The target is the toxin Doc from Bacilli: MRYLTAEDIIKINVMVIGKYSPKETVGIADLNSLQMIVKQPKQEIFGKILYPDIYSNAAIIWINLIKKHPFYNANKRTAVLALHMFLAMNGYQSNLSLQDGLKKTVEIATFQGDFEDLKKTIIHFLKQDGNVTTL

The starting design is a 79-residue minibinder: DEEEEEEVDKELIKMAENKTLSNMPAIKKYEKRLMKLIGKTNGELVFIADNLMKVLDSDGDNSPEALEAALALAKKLEQ

The site is largely helical. Binder helices 1 and 2 meet the target around K11, V14 and M15, with helix 2 extending to target M85. Binder helix 3 lies against target Y20, R77 and L102, and the following loop reaches target K76. All structures and effects described here are predicted, and none is measured.

## Design 1

K19->M, L21->W and I48->Y are made together. Binder K19 hydrogen-bonds to target Y72, binder L21 touches target G18, P22 and V26, and binder I48 meets target R77 and L98. The variant is predicted to be far less able to bind and is dropped. It has no reliable placement on the target, so crowding by the rings and loss of the hydrogen bond are only possible causes.

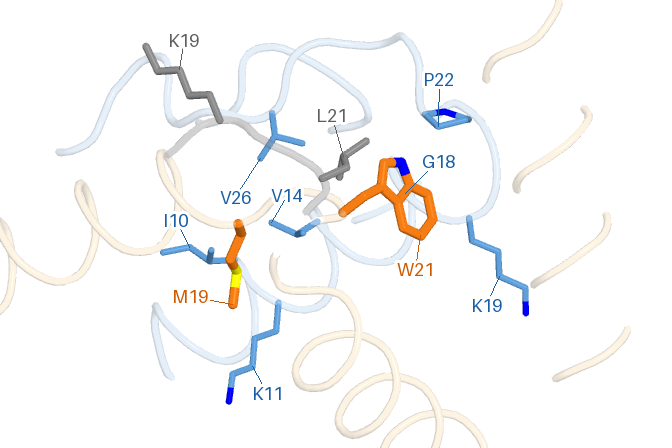
L21->W and K19->M near target V14, G18, P22 and V26, with old side chains gray, new ones orange and target residues blue. The close-ups each come from a single predicted structure, whose polar contacts are dashed; a bond that most other predictions lack is treated as absent in the text.

## Design 2

The changes are E31->L, L52->I and A70->R. Binder E31 touches target M15, forms a salt bridge with K19 and hydrogen-bonds to Y20. Binder L52 meets target R77 and L102, while A70 has no stable contact. The set appears inconsequential for predicted binding and is not kept. L31 loses the polar bonds, and neither I52 nor R70 engages the target, but a new salt bridge from binder D57 to target K76 may compensate.

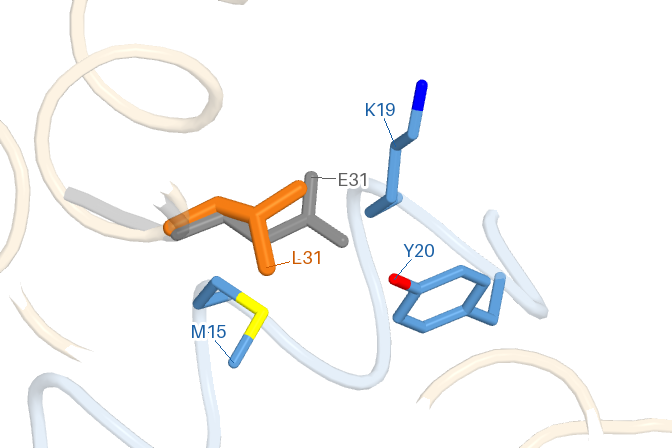
E31->L beside target M15, K19 and Y20.

## Design 3

L12->V, K19->E and I38->T alter residues that contact target K11 and V14, Y72, and H84 and M85, respectively. Under these changes, predicted affinity falls sharply, and the starting design stays. No dependable bound structure emerges to explain why. Like design 1, this one removes binder K19, but neither isolates its role.

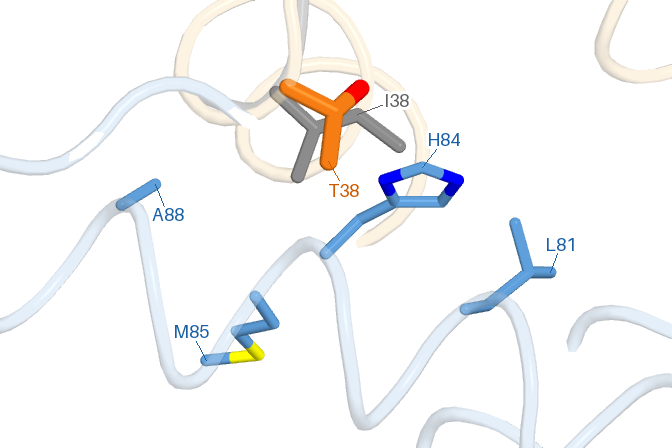
I38->T beside target L81, H84, M85 and A88.

## Design 4

I13->L changes a helix 1 residue resting on target E7 and I10. The modelled interaction is essentially undisturbed, and the change is not kept. Leucine retains both contacts and adds target K11, suggesting that either isomer fits in this background.

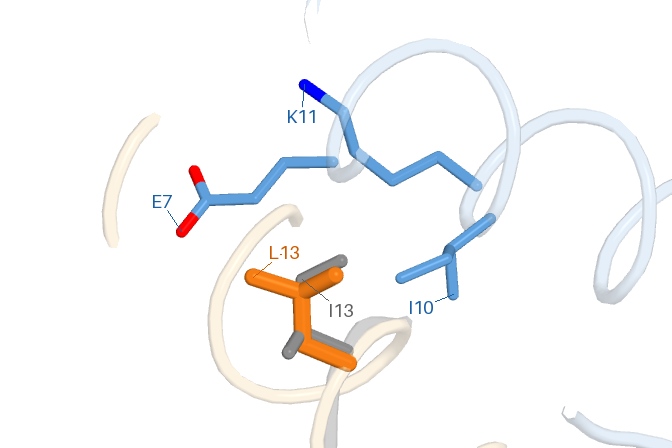
I13->L beside target E7, I10 and K11.

## Design 5

I48->T, G60->D and L71->F are combined. Of the old residues, only I48 holds steady contact with the target, at R77 and L98. Per the model, the set probably boosts affinity, and it becomes the best design so far.

Binder T48 keeps target L98, loop residue D60 hydrogen-bonds to target H69, and F71 in helix 4 lies against target L102, K103 and V106. The ring plausibly covers nonpolar surface that leucine did not reach, although the gain cannot be assigned to one change.

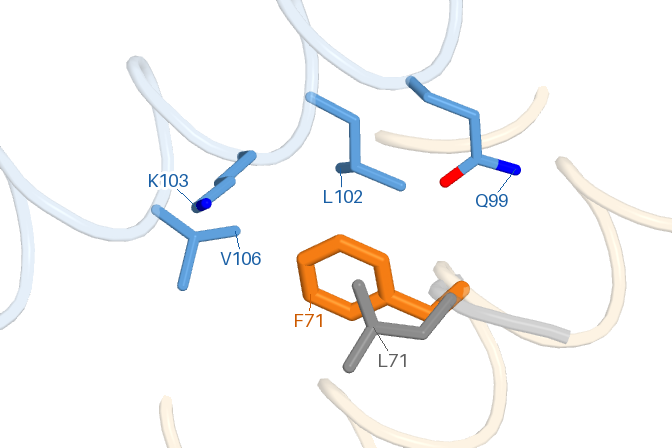
L71->F near target L102, K103 and V106, with the old binder laid onto the new pose.

## Design 6

L52->F, K54->L and L56->K are made on design 5. There, binder L52 touches target L98, G101 and L102, and binder K54 touches target Y20. Binder L56 sits among target K76, R77, L102 and T105, its backbone hydrogen-bonded to R77. The variant is expected to bind less well and is discarded. F52 meets target R77, V80 and L102, while positions 54 and 56 disengage. A lysine is probably unwelcome beside the positive K76 and R77.

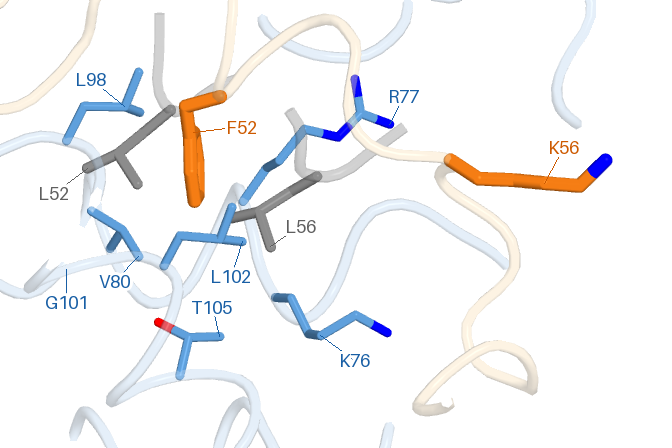
L52->F and L56->K near target K76, R77, V80 and L102.

## Design 7

L56->F alone replaces the loop leucine bordering target K76, R77, L102 and T105. It appears detrimental to predicted binding and is not kept. The ring retains the other neighbors but loses R77, including the backbone hydrogen bond. Its bulk may displace the loop, so hydrophobicity alone seems insufficient here.

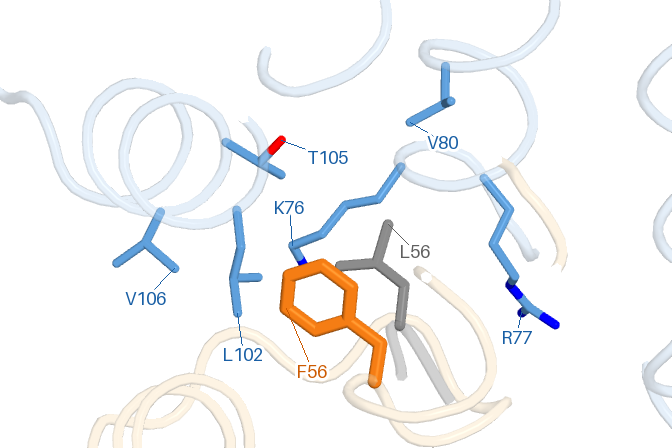
L56->F near target K76, R77, L102 and T105.

## Design 8

F71->S removes the ring covering target L102, K103 and V106. Under this change, computed affinity goes down, so F71 stays. Serine only grazes V106, which supports a need for a large nonpolar side chain on this patch.

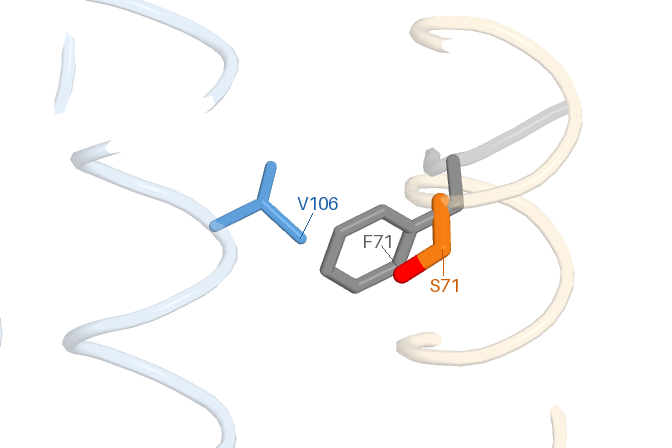
F71->S near target V106, with the old binder laid onto the new pose.

## Design 9

M53->F changes a helix 3 residue nestled among target V16, Y20, R77, V80 and L81. The predicted interaction is undermined, and M53 is retained. Phenylalanine loses V16 and V80, perhaps because a rigid ring cannot follow this surface as flexible methionine does.

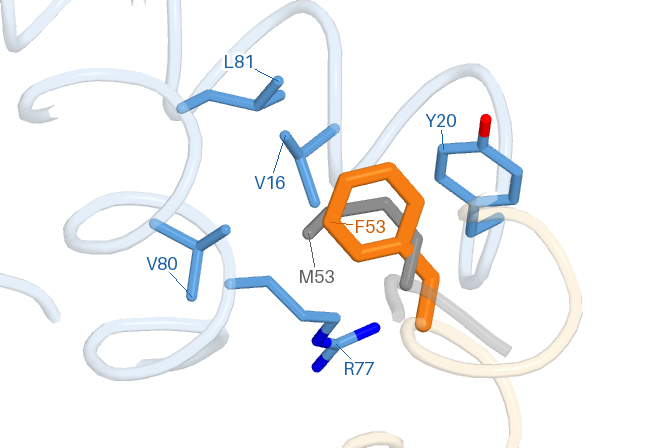
M53->F among target V16, Y20, R77, V80 and L81.

## Design 10

I13->L is now made on design 5, where I13 still touches target E7 and I10. Per the model, it probably lowers affinity greatly, and it is dropped. Leucine keeps both neighbors, so local contacts do not explain the result. Elsewhere, binder M24 and I27 lose contacts and binder D50 loses its salt bridge to target K19. The contrast with design 4 suggests that the effect depends on the rest of the binder.

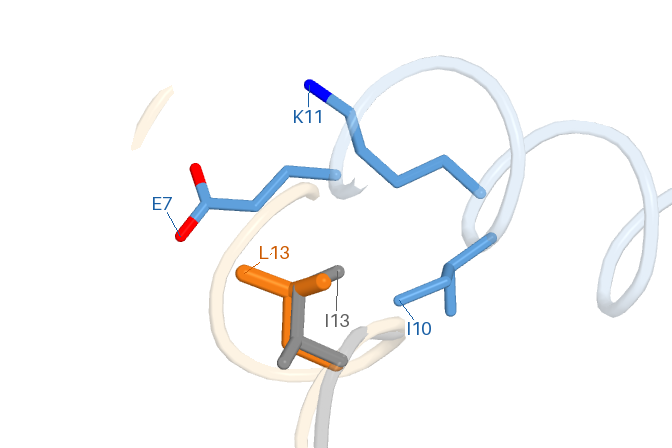
I13->L near target E7, I10 and K11.

## Design 11

Y30->F removes the hydroxyl from a helix 2 residue lying on target K11, I12 and M15. The variant is predicted to be far less able to bind, so Y30 stays. The ring trades target M15 for M85, and binder D9 loses its salt bridge to target K11. The hydroxyl shows no hydrogen bond to the target, but its polarity may help set the ring's position.

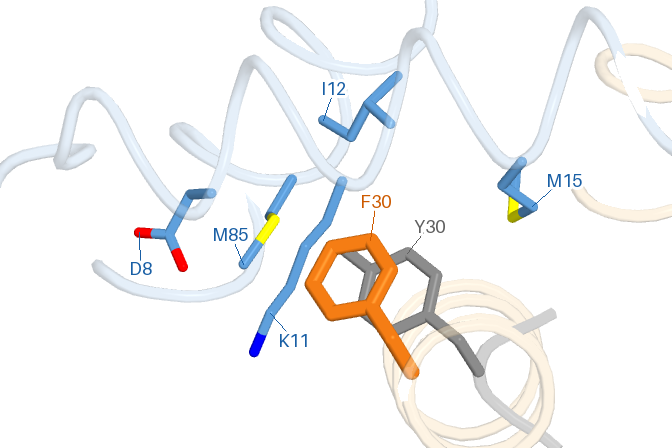
Y30->F near target K11, I12, M15 and M85.

## Design 12

L37->M, L56->F and D59->I come together. Binder L37 touches target A88, binder L56 holds its place around target R77, and binder D59 hydrogen-bonds to the backbone of target A74, N75 and K76. The set appears detrimental to modelled binding and is discarded.

The binder shifts, with M37 moving to target M85, F56 losing target R77 and I59 keeping only target K76. Isoleucine cannot supply aspartate's side-chain hydrogen bonds, though L56->F, already unfavorable alone, could account for the decline.

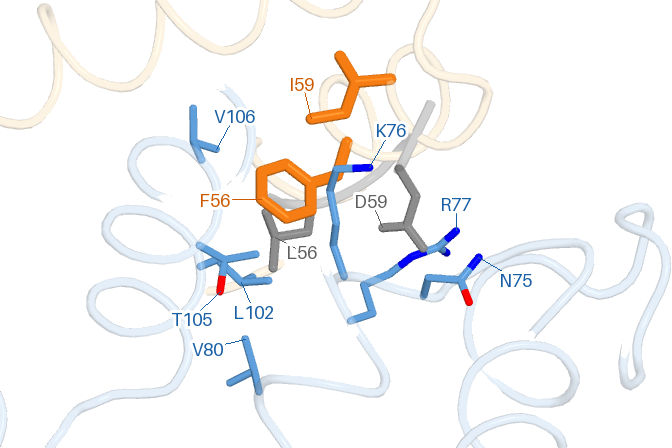
L56->F and D59->I near target N75, K76, R77 and L102.

## Design 13

The changes are N51->F, L56->N and A74->Q. Binder N51 and A74 both touch target L98, and L56 contacts target K76, R77, L102 and T105. Under this set, predicted affinity goes down, leaving design 5 in place. The binder moves, and none of the new residues holds a stable contact. Losing L56 plausibly contributes, as in the other designs that replace it.

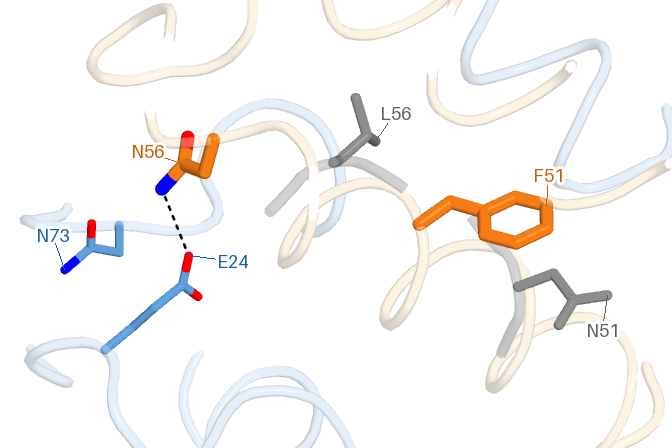
L56->N and N51->F with target E24 and N73, the old binder laid onto the new pose.

## Design 14

A49->L enlarges a helix 3 residue that only brushes target L81 and H84. Due to this change, the computed interaction is reinforced, and this becomes the best design so far. Leucine settles against both residues, probably filling space that alanine leaves empty. Nearby, binder I38 gains target M85 and binder L52 gains target V80.

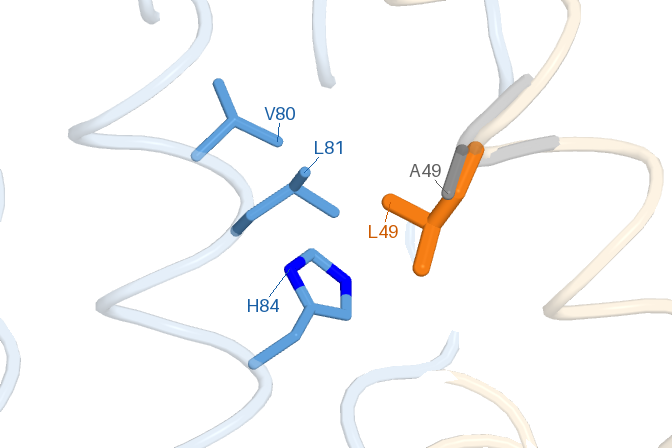
A49->L beside target V80, L81 and H84.

## Design 15

G39->A is made on design 14, at a helix 2 position with no lasting target contact. Per the model, it probably does not alter affinity, and it is not carried forward. Alanine also stays clear of the target, which likely explains the lack of effect.

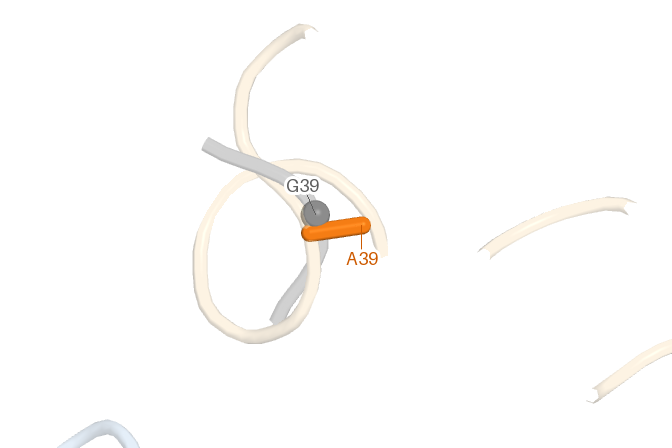
G39->A, with no target residue close enough to draw.

## Design 16

Y30->F is applied to design 14, where the tyrosine touches target K11 and M15. The variant is expected to bind far less well and is dropped. The ring leaves M15 and contacts target D8, K11, I12 and M85, and binder D9 again loses its salt bridge. The repetition suggests that tyrosine helps keep helices 1 and 2 seated.

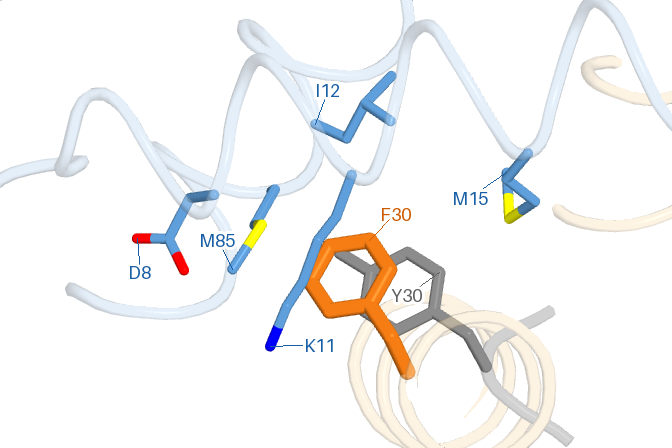
Y30->F among target D8, K11, I12, M15 and M85.

## Design 17

D50->G removes a helix 3 side chain that forms a salt bridge with target K19 and a hydrogen bond with target Y20. It appears highly detrimental to predicted binding, so D50 stays. Glycine makes neither bond and only skims target R77. Its flexibility may also weaken the helix.

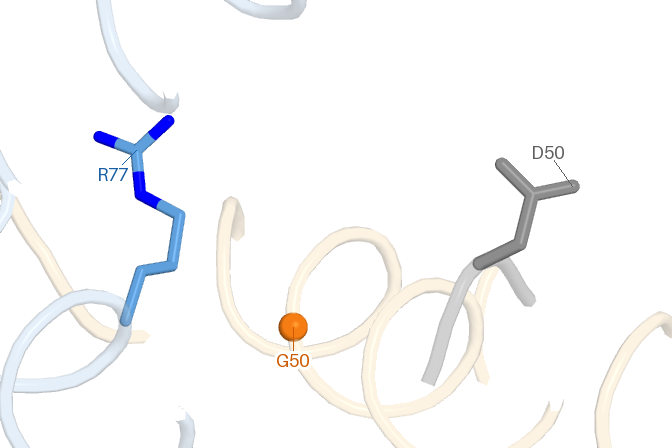
D50->G near target R77, with the old binder laid onto the new pose.

## Design 18

Y30->F, G39->A and N62->D are combined. Binder Y30 touches target K11 and M15, G39 has no stable contact, and loop residue N62 hydrogen-bonds to target K76. Under these changes, modelled affinity drops steeply, and they are not kept. D62 gains a salt bridge to K76 and A39 remains clear, but F30 again trades target M15 for M85 as binder D9 loses target K11. Given its effect alone, Y30->F is the likeliest cause.

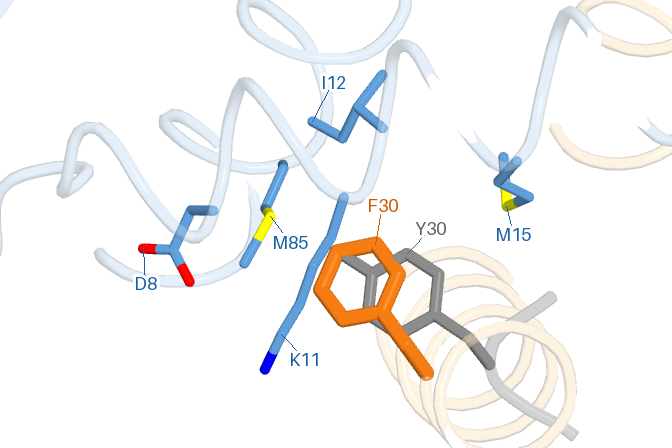
Y30->F beside target D8, K11, I12, M15 and M85.

## Final design

The best overall is design 14, which carries I48->T, A49->L, G60->D and L71->F. Its interface is confidently modelled, and it is predicted to bind far better than the start.

Its sequence is: DEEEEEEVDKELIKMAENKTLSNMPAIKKYEKRLMKLIGKTNGELVFTLDNLMKVLDSDDDNSPEALEAAFALAKKLEQ

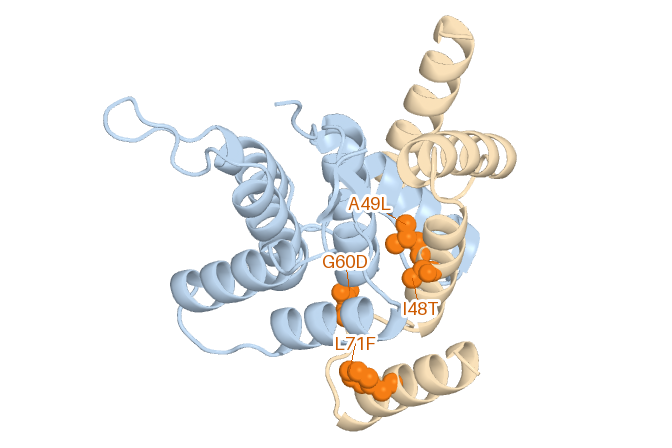
The final complex, with the target pale blue, the binder pale orange and side chains that differ from the start as orange spheres.

## What the predictions favor

The predictions favor nonpolar side chains matched in shape to the target. Binder L49 sits against target L81 and H84, flexible M53 between target Y20 and V80, and aromatic F71 over target L102 and V106. Leucine suits binder position 56, beside target K76 and R77.

Polar contacts surround this core. Acidic binder residues pair with target K11 (from D9), K19 and Y20 (from D50), and the backbone from A74 to R77 (from D59), although only D50 is tested alone. Binder position 30 favors tyrosine against target K11 and M15.

The changes to avoid are phenylalanine at binder positions 30, 53 and 56, glycine at 50 and serine at 71. Polar residues at 56 and replacements of binder K19 also fare poorly, but only combined changes test them. Even a conservative change such as I13->L needs rechecking once the rest of the binder has changed.